Designing a minibinder against a STAS-like domain

The site on this target, a STAS-like domain-containing protein from Bacillota, posed a problem of mixed chemistry. Its largely helical surface set hydrophobic side chains beside amides, hydroxyls and carboxylates, so a partner had to cover the nonpolar groups while compensating any polar group it stripped of water.

Target sequence: MNNSNSIKLVFDKTITRLAGYPYGEEIYEKQVKDHIDIQKPCTIYFPKNIESIASSFVQGFFSQIIDIIGFQGIEDNISIVSSSEELSEEILKMLI

Starting binder, 63 residues: MNFEDLLTEEQFEEFLRNPEEVAERFLEDPKMFRALANFFGKDDPDIVRKWLLSLAEVLRKRQ

All structures and binding outcomes here were computed, and none was measured. Each candidate was made from the incumbent, the best design at that point, and compared with it. Residues belong to the binder unless marked as the target's.

1. F40T was predicted to leave the binder far better able to bind the target. F40, in helix 3, had rested against target F71 and hydrogen-bonded through its backbone to target Y21, and threonine kept only the backbone bond. Elsewhere, N2 and K42 gained hydrogen bonds to the backbones of target K93 and S63, respectively, while G41 lost its bond to target Y21 and W51 its bond to target D67. Removing the bulky ring may have let the binder settle into a better position. This candidate became the incumbent.

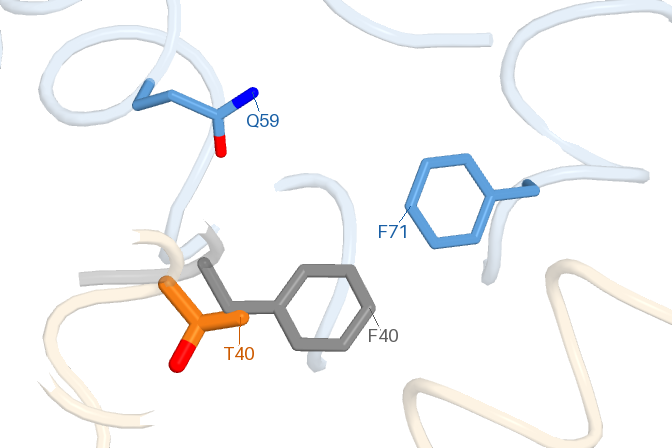
F40T beside target Q59 and F71, with the old side chain gray, the new one orange and target residues blue. These views use one predicted model apiece and draw its polar contacts as dashes; the text counts only contacts that most of the models share.

2. With K50H, predicted binding went down sharply. K50, in helix 4, had only grazed target D67, and histidine made no lasting contact. A long, positive lysine may have offered that carboxylate an attraction that a mostly neutral histidine could not, though so faint a contact hardly explained the size of the loss. K50 was kept.

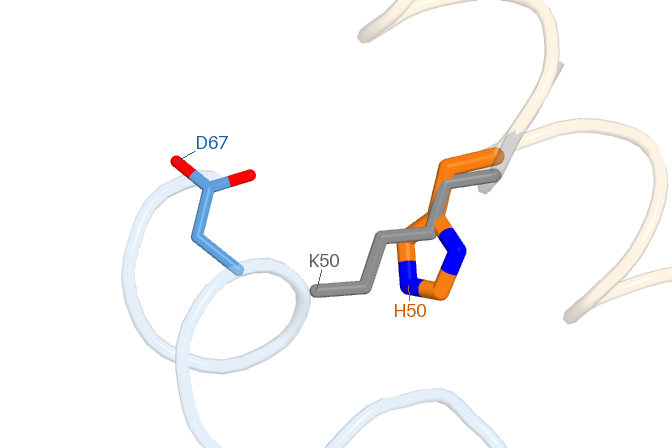
K50H near target D67.

3. Modelled binding by L55I/V58W/R62K trailed far behind that of the incumbent. Along helix 4, L55 had lain against target F71 and I96, V58 against target F71 and Q72, and R62 against target I96 while forming a salt bridge with target E75. The candidate could not be placed reliably on the target, so its contacts were unknown, and the loss could not be assigned to any one substitution.

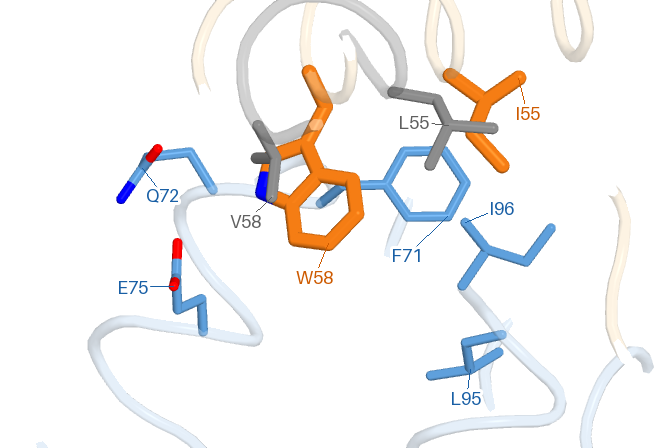
V58W and L55I with target F71, Q72, E75, L95 and I96.

4. The computed interaction made by N2S/K31E/W51Y gained strength over the incumbent's. In helix 4, Y51 preserved the tryptophan's packing against target I66 and F71 and added a hydrogen bond to target Q59. S2 only brushed target K93 and M94, whereas N2 had bonded to the former's backbone and leaned on the latter. Position 31 had no persistent contact in either form. Tyrosine plausibly suited a hydrophobic patch with an amide at its edge, but its contribution was not isolated. All three substitutions were carried forward.

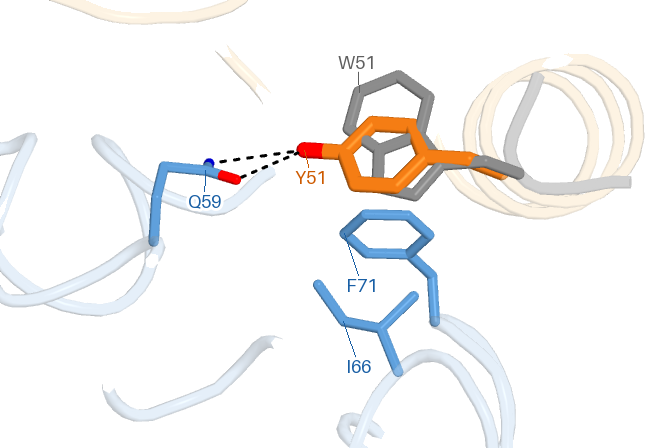
W51Y among target Q59, I66 and F71.

5. F12Y/L36I/I47T gave a binder predicted to be tighter than the incumbent. Positions 12, in helix 1, and 36, in helix 3, had no sustained contact with the target before or after, and position 47, in helix 4, stayed at the fringe of target D67. The contacts did not explain the gain, which might have come from the binder's internal packing or from a more polar neighbor for the carboxylate. This candidate became the incumbent.

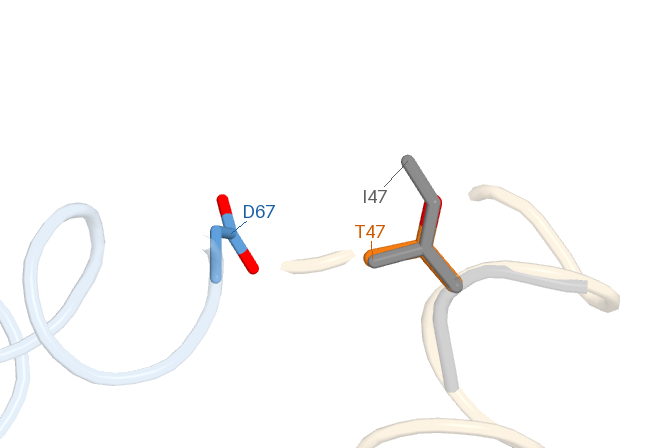
I47T near target D67.

6. M1K/S2E/F39Y showed greatly reduced binding in the prediction. M1 had lightly touched target S55 and M94, and S2 had sat against target M94, but neither charged replacement held a contact. In helix 3, Y39 kept the phenylalanine's packing against target Q59 and added a hydrogen bond to it. Charged groups may have been poor neighbors for the target's methionine, and whatever the cause, the added bond did not offset it. The incumbent stood.

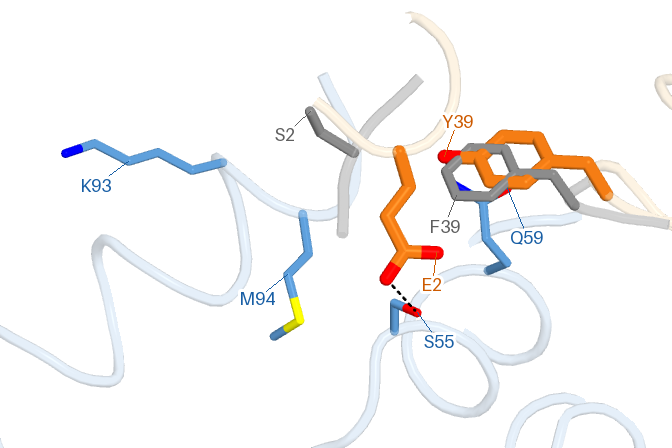
F39Y and S2E with target S55, Q59, K93 and M94.

7. L55I alone was predicted to leave the binder much less able to bind. Leucine had packed against target F71 and I96, and with isoleucine no dependable binding arrangement emerged. The two are similar in size and hydrophobicity, so shape was the likely issue: isoleucine branches next to the backbone and is less favorable in a helix. This substitution could have sufficed for the loss in candidate 3. L55 stayed.

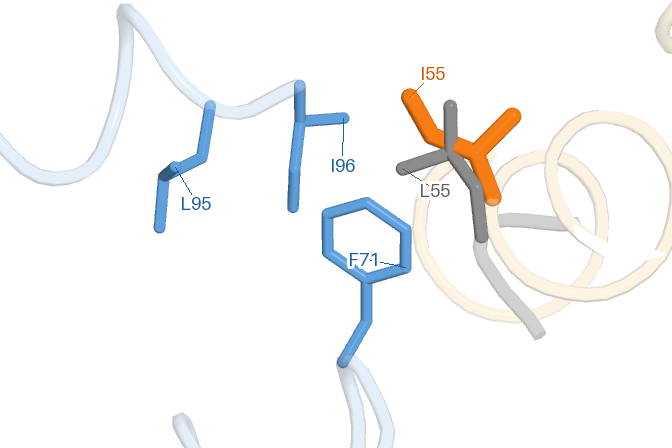
L55I beside target F71, L95 and I96.

8. When S2N/F39Y/V58I was made, computed binding fell steeply. S2 had contacted target M94, F39 target Q59, and V58 target F71, Q72, E75 and I96. The candidate's position on the target was uncertain. An extra carbon might have crowded the closely surrounded position 58, but the other substitutions could also have contributed, and none was kept.

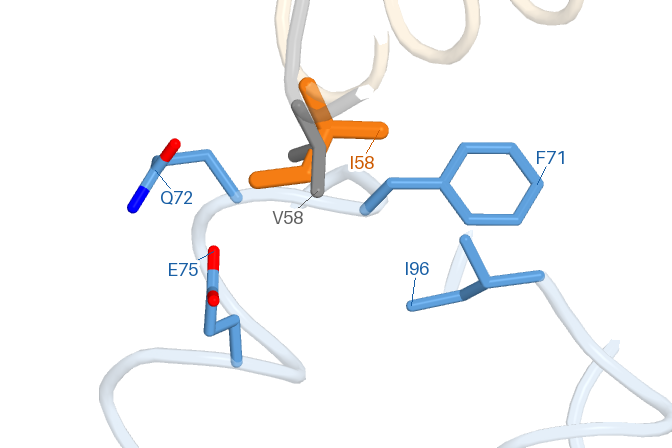
V58I among target F71, Q72, E75 and I96.

9. Predicted binding by M1W/Y51S/K61Y fell far short of the incumbent's. M1 had been peripheral, whereas Y51 had covered target I66 and F71 and bonded to target Q59, and K61 had hydrogen-bonded to target Q72. No trustworthy complex was obtained. Serine lacks both the ring and the reach of tyrosine, which made it a reasonable but unproven cause. The incumbent remained.

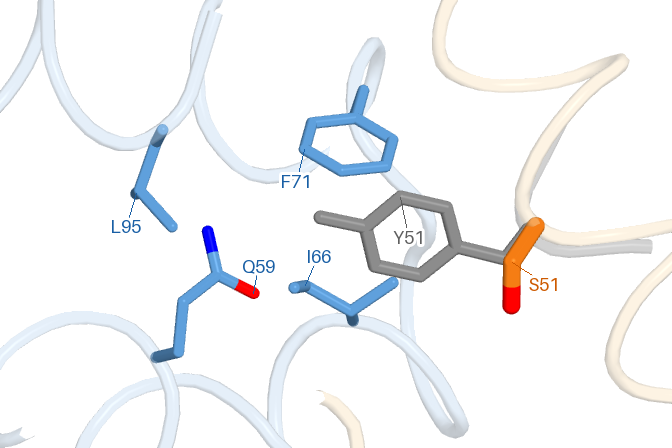
Y51S, with the candidate overlaid on the earlier design's pose, near target Q59, I66, F71 and L95.

10. The modelled interaction of F39H/L59I/R62F lost much strength against the incumbent's. F39 had rested on target Q59, L59 and R62 had both met target I96, and R62 had paired with target E75. Phenylalanine could not supply that salt bridge, but with several changes and no well-defined binding mode, its share of the loss was unknown. The candidate was dropped.

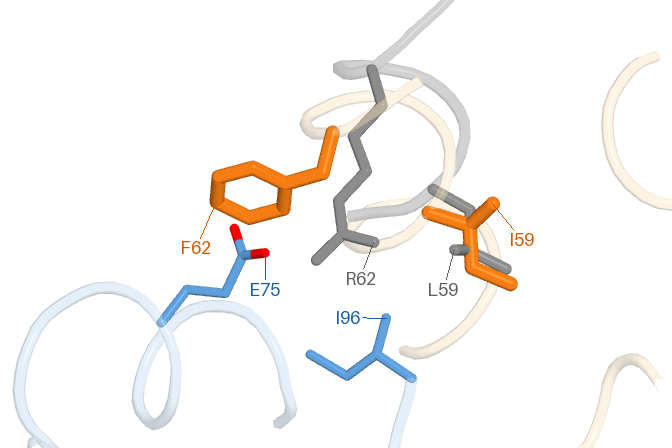
R62F and L59I, with the candidate overlaid on the earlier design's pose, near target E75 and I96.

11. F39Y/L55F/R62K gave a binder expected to be far looser than the incumbent. The original side chains had engaged target Q59, F71, E75 and I96, and their replacements could not be located with confidence. A rigid ring at position 55 may have fitted poorly, in keeping with the shape sensitivity of candidate 7, although it was not tested alone. Nothing was carried forward.

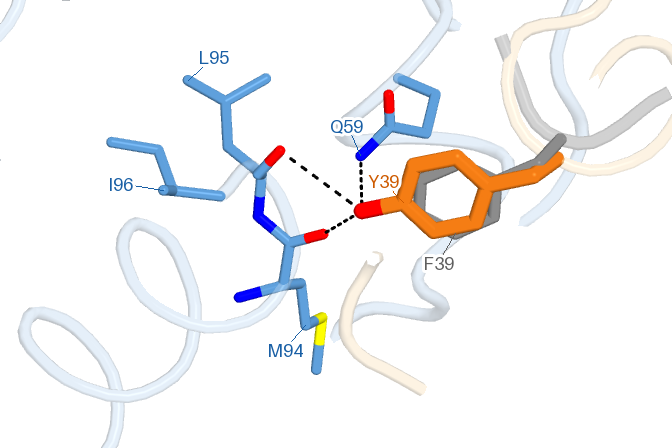
F39Y with target Q59, M94, L95 and I96.

12. S54T showed much weaker computed binding. S54, in helix 4, had hydrogen-bonded to the backbone of target F71. Threonine also has a hydroxyl, yet the candidate found no convincing seat on the target. Reaching a backbone with so short a side chain requires a close approach, and the added methyl may have obstructed it or turned the hydroxyl away. Serine was retained.

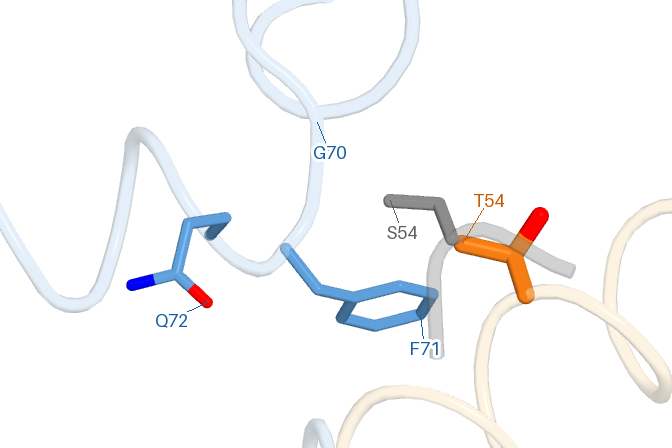
S54T beside target G70, F71 and Q72.

13. G41K was predicted to leave the binder far less able to engage the target. G41, in the loop between helices 3 and 4, had only skimmed target Y21, and the lysine candidate had no reliable bound geometry. That light contact did not account for the loss. Glycine may have allowed a turn or a close fit that a residue with a side chain could not, and it stayed.

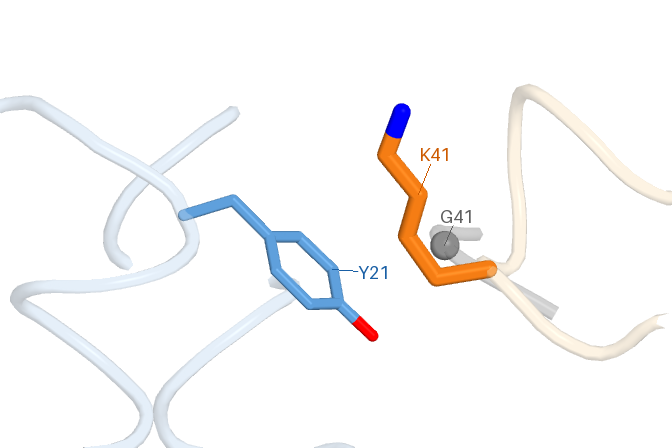
G41K near target Y21.

14. With F39Y/G41R/Y51F, modelled binding dropped a long way. The original residues had met target Y21, Q59, I66 and F71, while the new contacts could not be established. The candidate lacked both the loop glycine and the hydroxyl through which Y51 could bond to target Q59, and either absence might have mattered. The incumbent was unchanged.

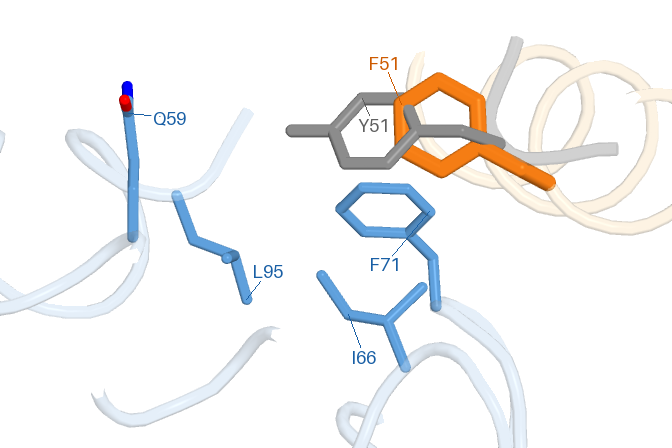
Y51F among target Q59, I66, F71 and L95.

15. Computed binding by K42Y lagged far behind the incumbent's. From its loop, K42 had hydrogen-bonded to both the backbone and side chain of target S63 and formed a salt bridge with target D67. The tyrosine candidate's placement was unresolved. A flexible chain ending in a positive charge probably suited this cluster of oxygen atoms better than a stiff, neutral ring. Lysine was kept.

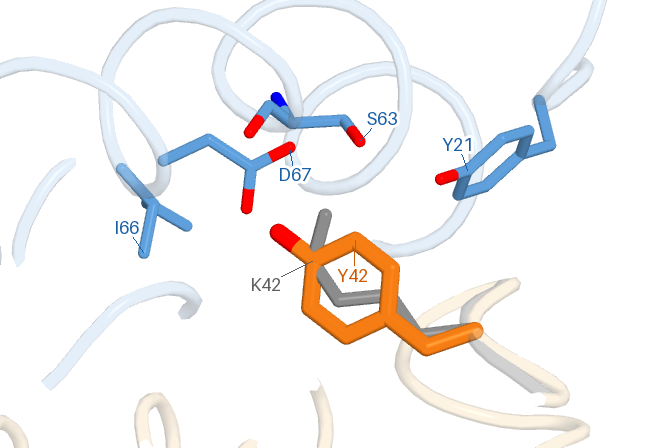
K42Y, with the candidate overlaid on the earlier design's pose, near target Y21, S63, I66 and D67.

16. With Y51F alone, the predicted interaction weakened greatly against the incumbent's. Y51 had combined packing against target I66 and F71 with a hydrogen bond to target Q59, and removing only its hydroxyl left no credible complex. This suggested that the bond helped to anchor the ring. Tryptophan had occupied the position without that bond in earlier designs, perhaps compensating with its larger surface. Y51 remained.

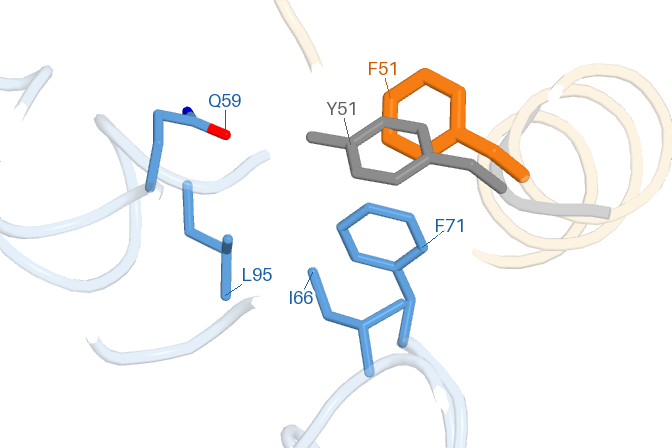
Y51F beside target Q59, I66, F71 and L95.

17. L59R gave a binder predicted to be looser than the incumbent, though the loss was less severe than the preceding ones. L59, in helix 4, had lain against target I96. Arginine kept that contact and added a hydrogen bond to the same residue's backbone. The cost of drawing a charged group partly out of water may have outweighed the new bond. Leucine stayed.

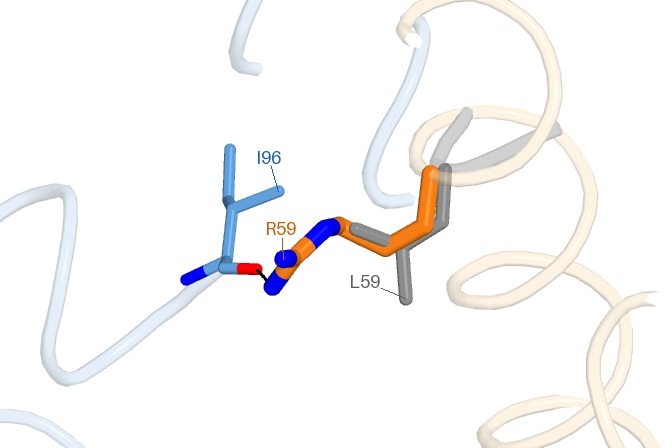
L59R next to target I96.

18. S2F/F39W/V58D showed sharply reduced binding in the computation. Larger side chains replaced those that had met target M94 and Q59, and a carboxylate replaced the valine nestled among target F71, Q72, E75 and I96. No bound arrangement could be trusted. Aspartate seemed ill suited to hydrophobic neighbors and a nearby glutamate, but its effect could not be separated from that of the added bulk. The candidate was set aside.

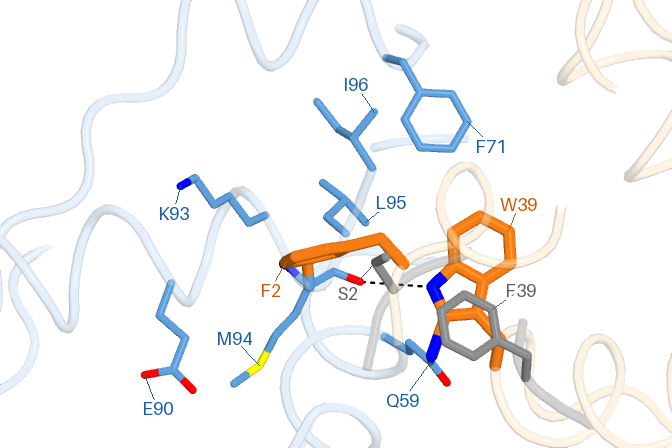
S2F and F39W with target Q59, F71, E90, K93, M94, L95 and I96.

19. F39Y/V58W/R62K was predicted to leave the binder much less capable of binding. F39 had met target Q59, V58 had filled the space beside target F71 and Q72, and R62 had reached target E75 and I96. The candidate's orientation was in doubt. Tryptophan may have been too large, or lysine an inadequate match for arginine's reach, but neither was isolated. The incumbent held.

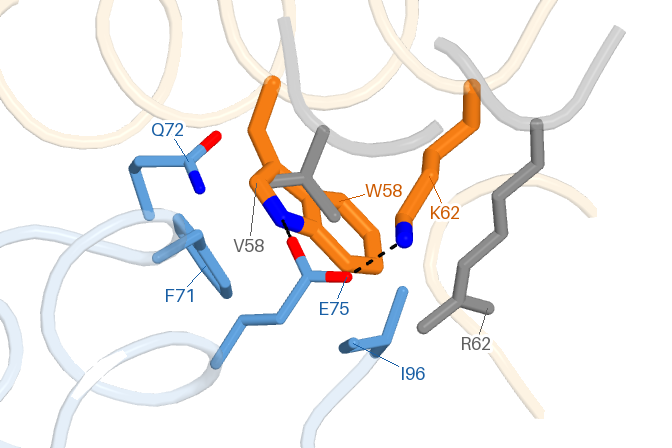
V58W and R62K among target F71, Q72, E75 and I96.

The best design overall was candidate 5, carrying N2S/F12Y/K31E/L36I/F40T/I47T/W51Y. It was predicted to bind far better than the starting binder, and its interface was modelled with confidence.

Final sequence: MSFEDLLTEEQYEEFLRNPEEVAERFLEDPEMFRAIANFTGKDDPDTVRKYLLSLAEVLRKRQ

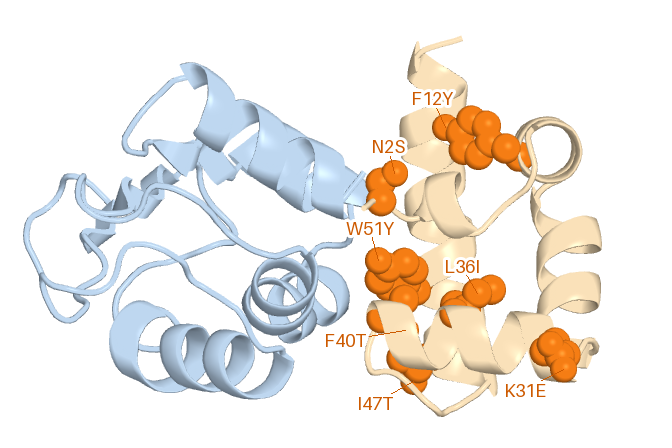
The whole final complex, with the target pale blue, the binder pale orange and side chains that differ from the start as orange spheres.

The predictions favored a binder whose helix 4 fitted closely over target I66, F71 and I96, with polar groups securing the edges. Single substitutions gave the clearest evidence. They favored tyrosine over phenylalanine at 51, where it both packed and bonded to target Q59, a small serine at 54 against the target backbone, and leucines at 55 and 59. Ahead of that helix, they favored threonine over phenylalanine at 40, glycine at 41, and lysine at 42 facing target S63 and D67. Lysine was also preferred to histidine at 50, despite little direct contact.

Evidence for the rest of the interface came only from combined substitutions. It supported keeping S2 near target M94, F39 against target Q59, a compact V58 beside target F71, K61 bonded to target Q72, and R62 paired with target E75. The predictions argued against branching next to the backbone at 54 or 55, arginine at 59 and, less certainly, extra bulk or negative charge at 58. Even conservative exchanges could carry a large predicted cost at this site, and an added hydrogen bond did not by itself make a better design.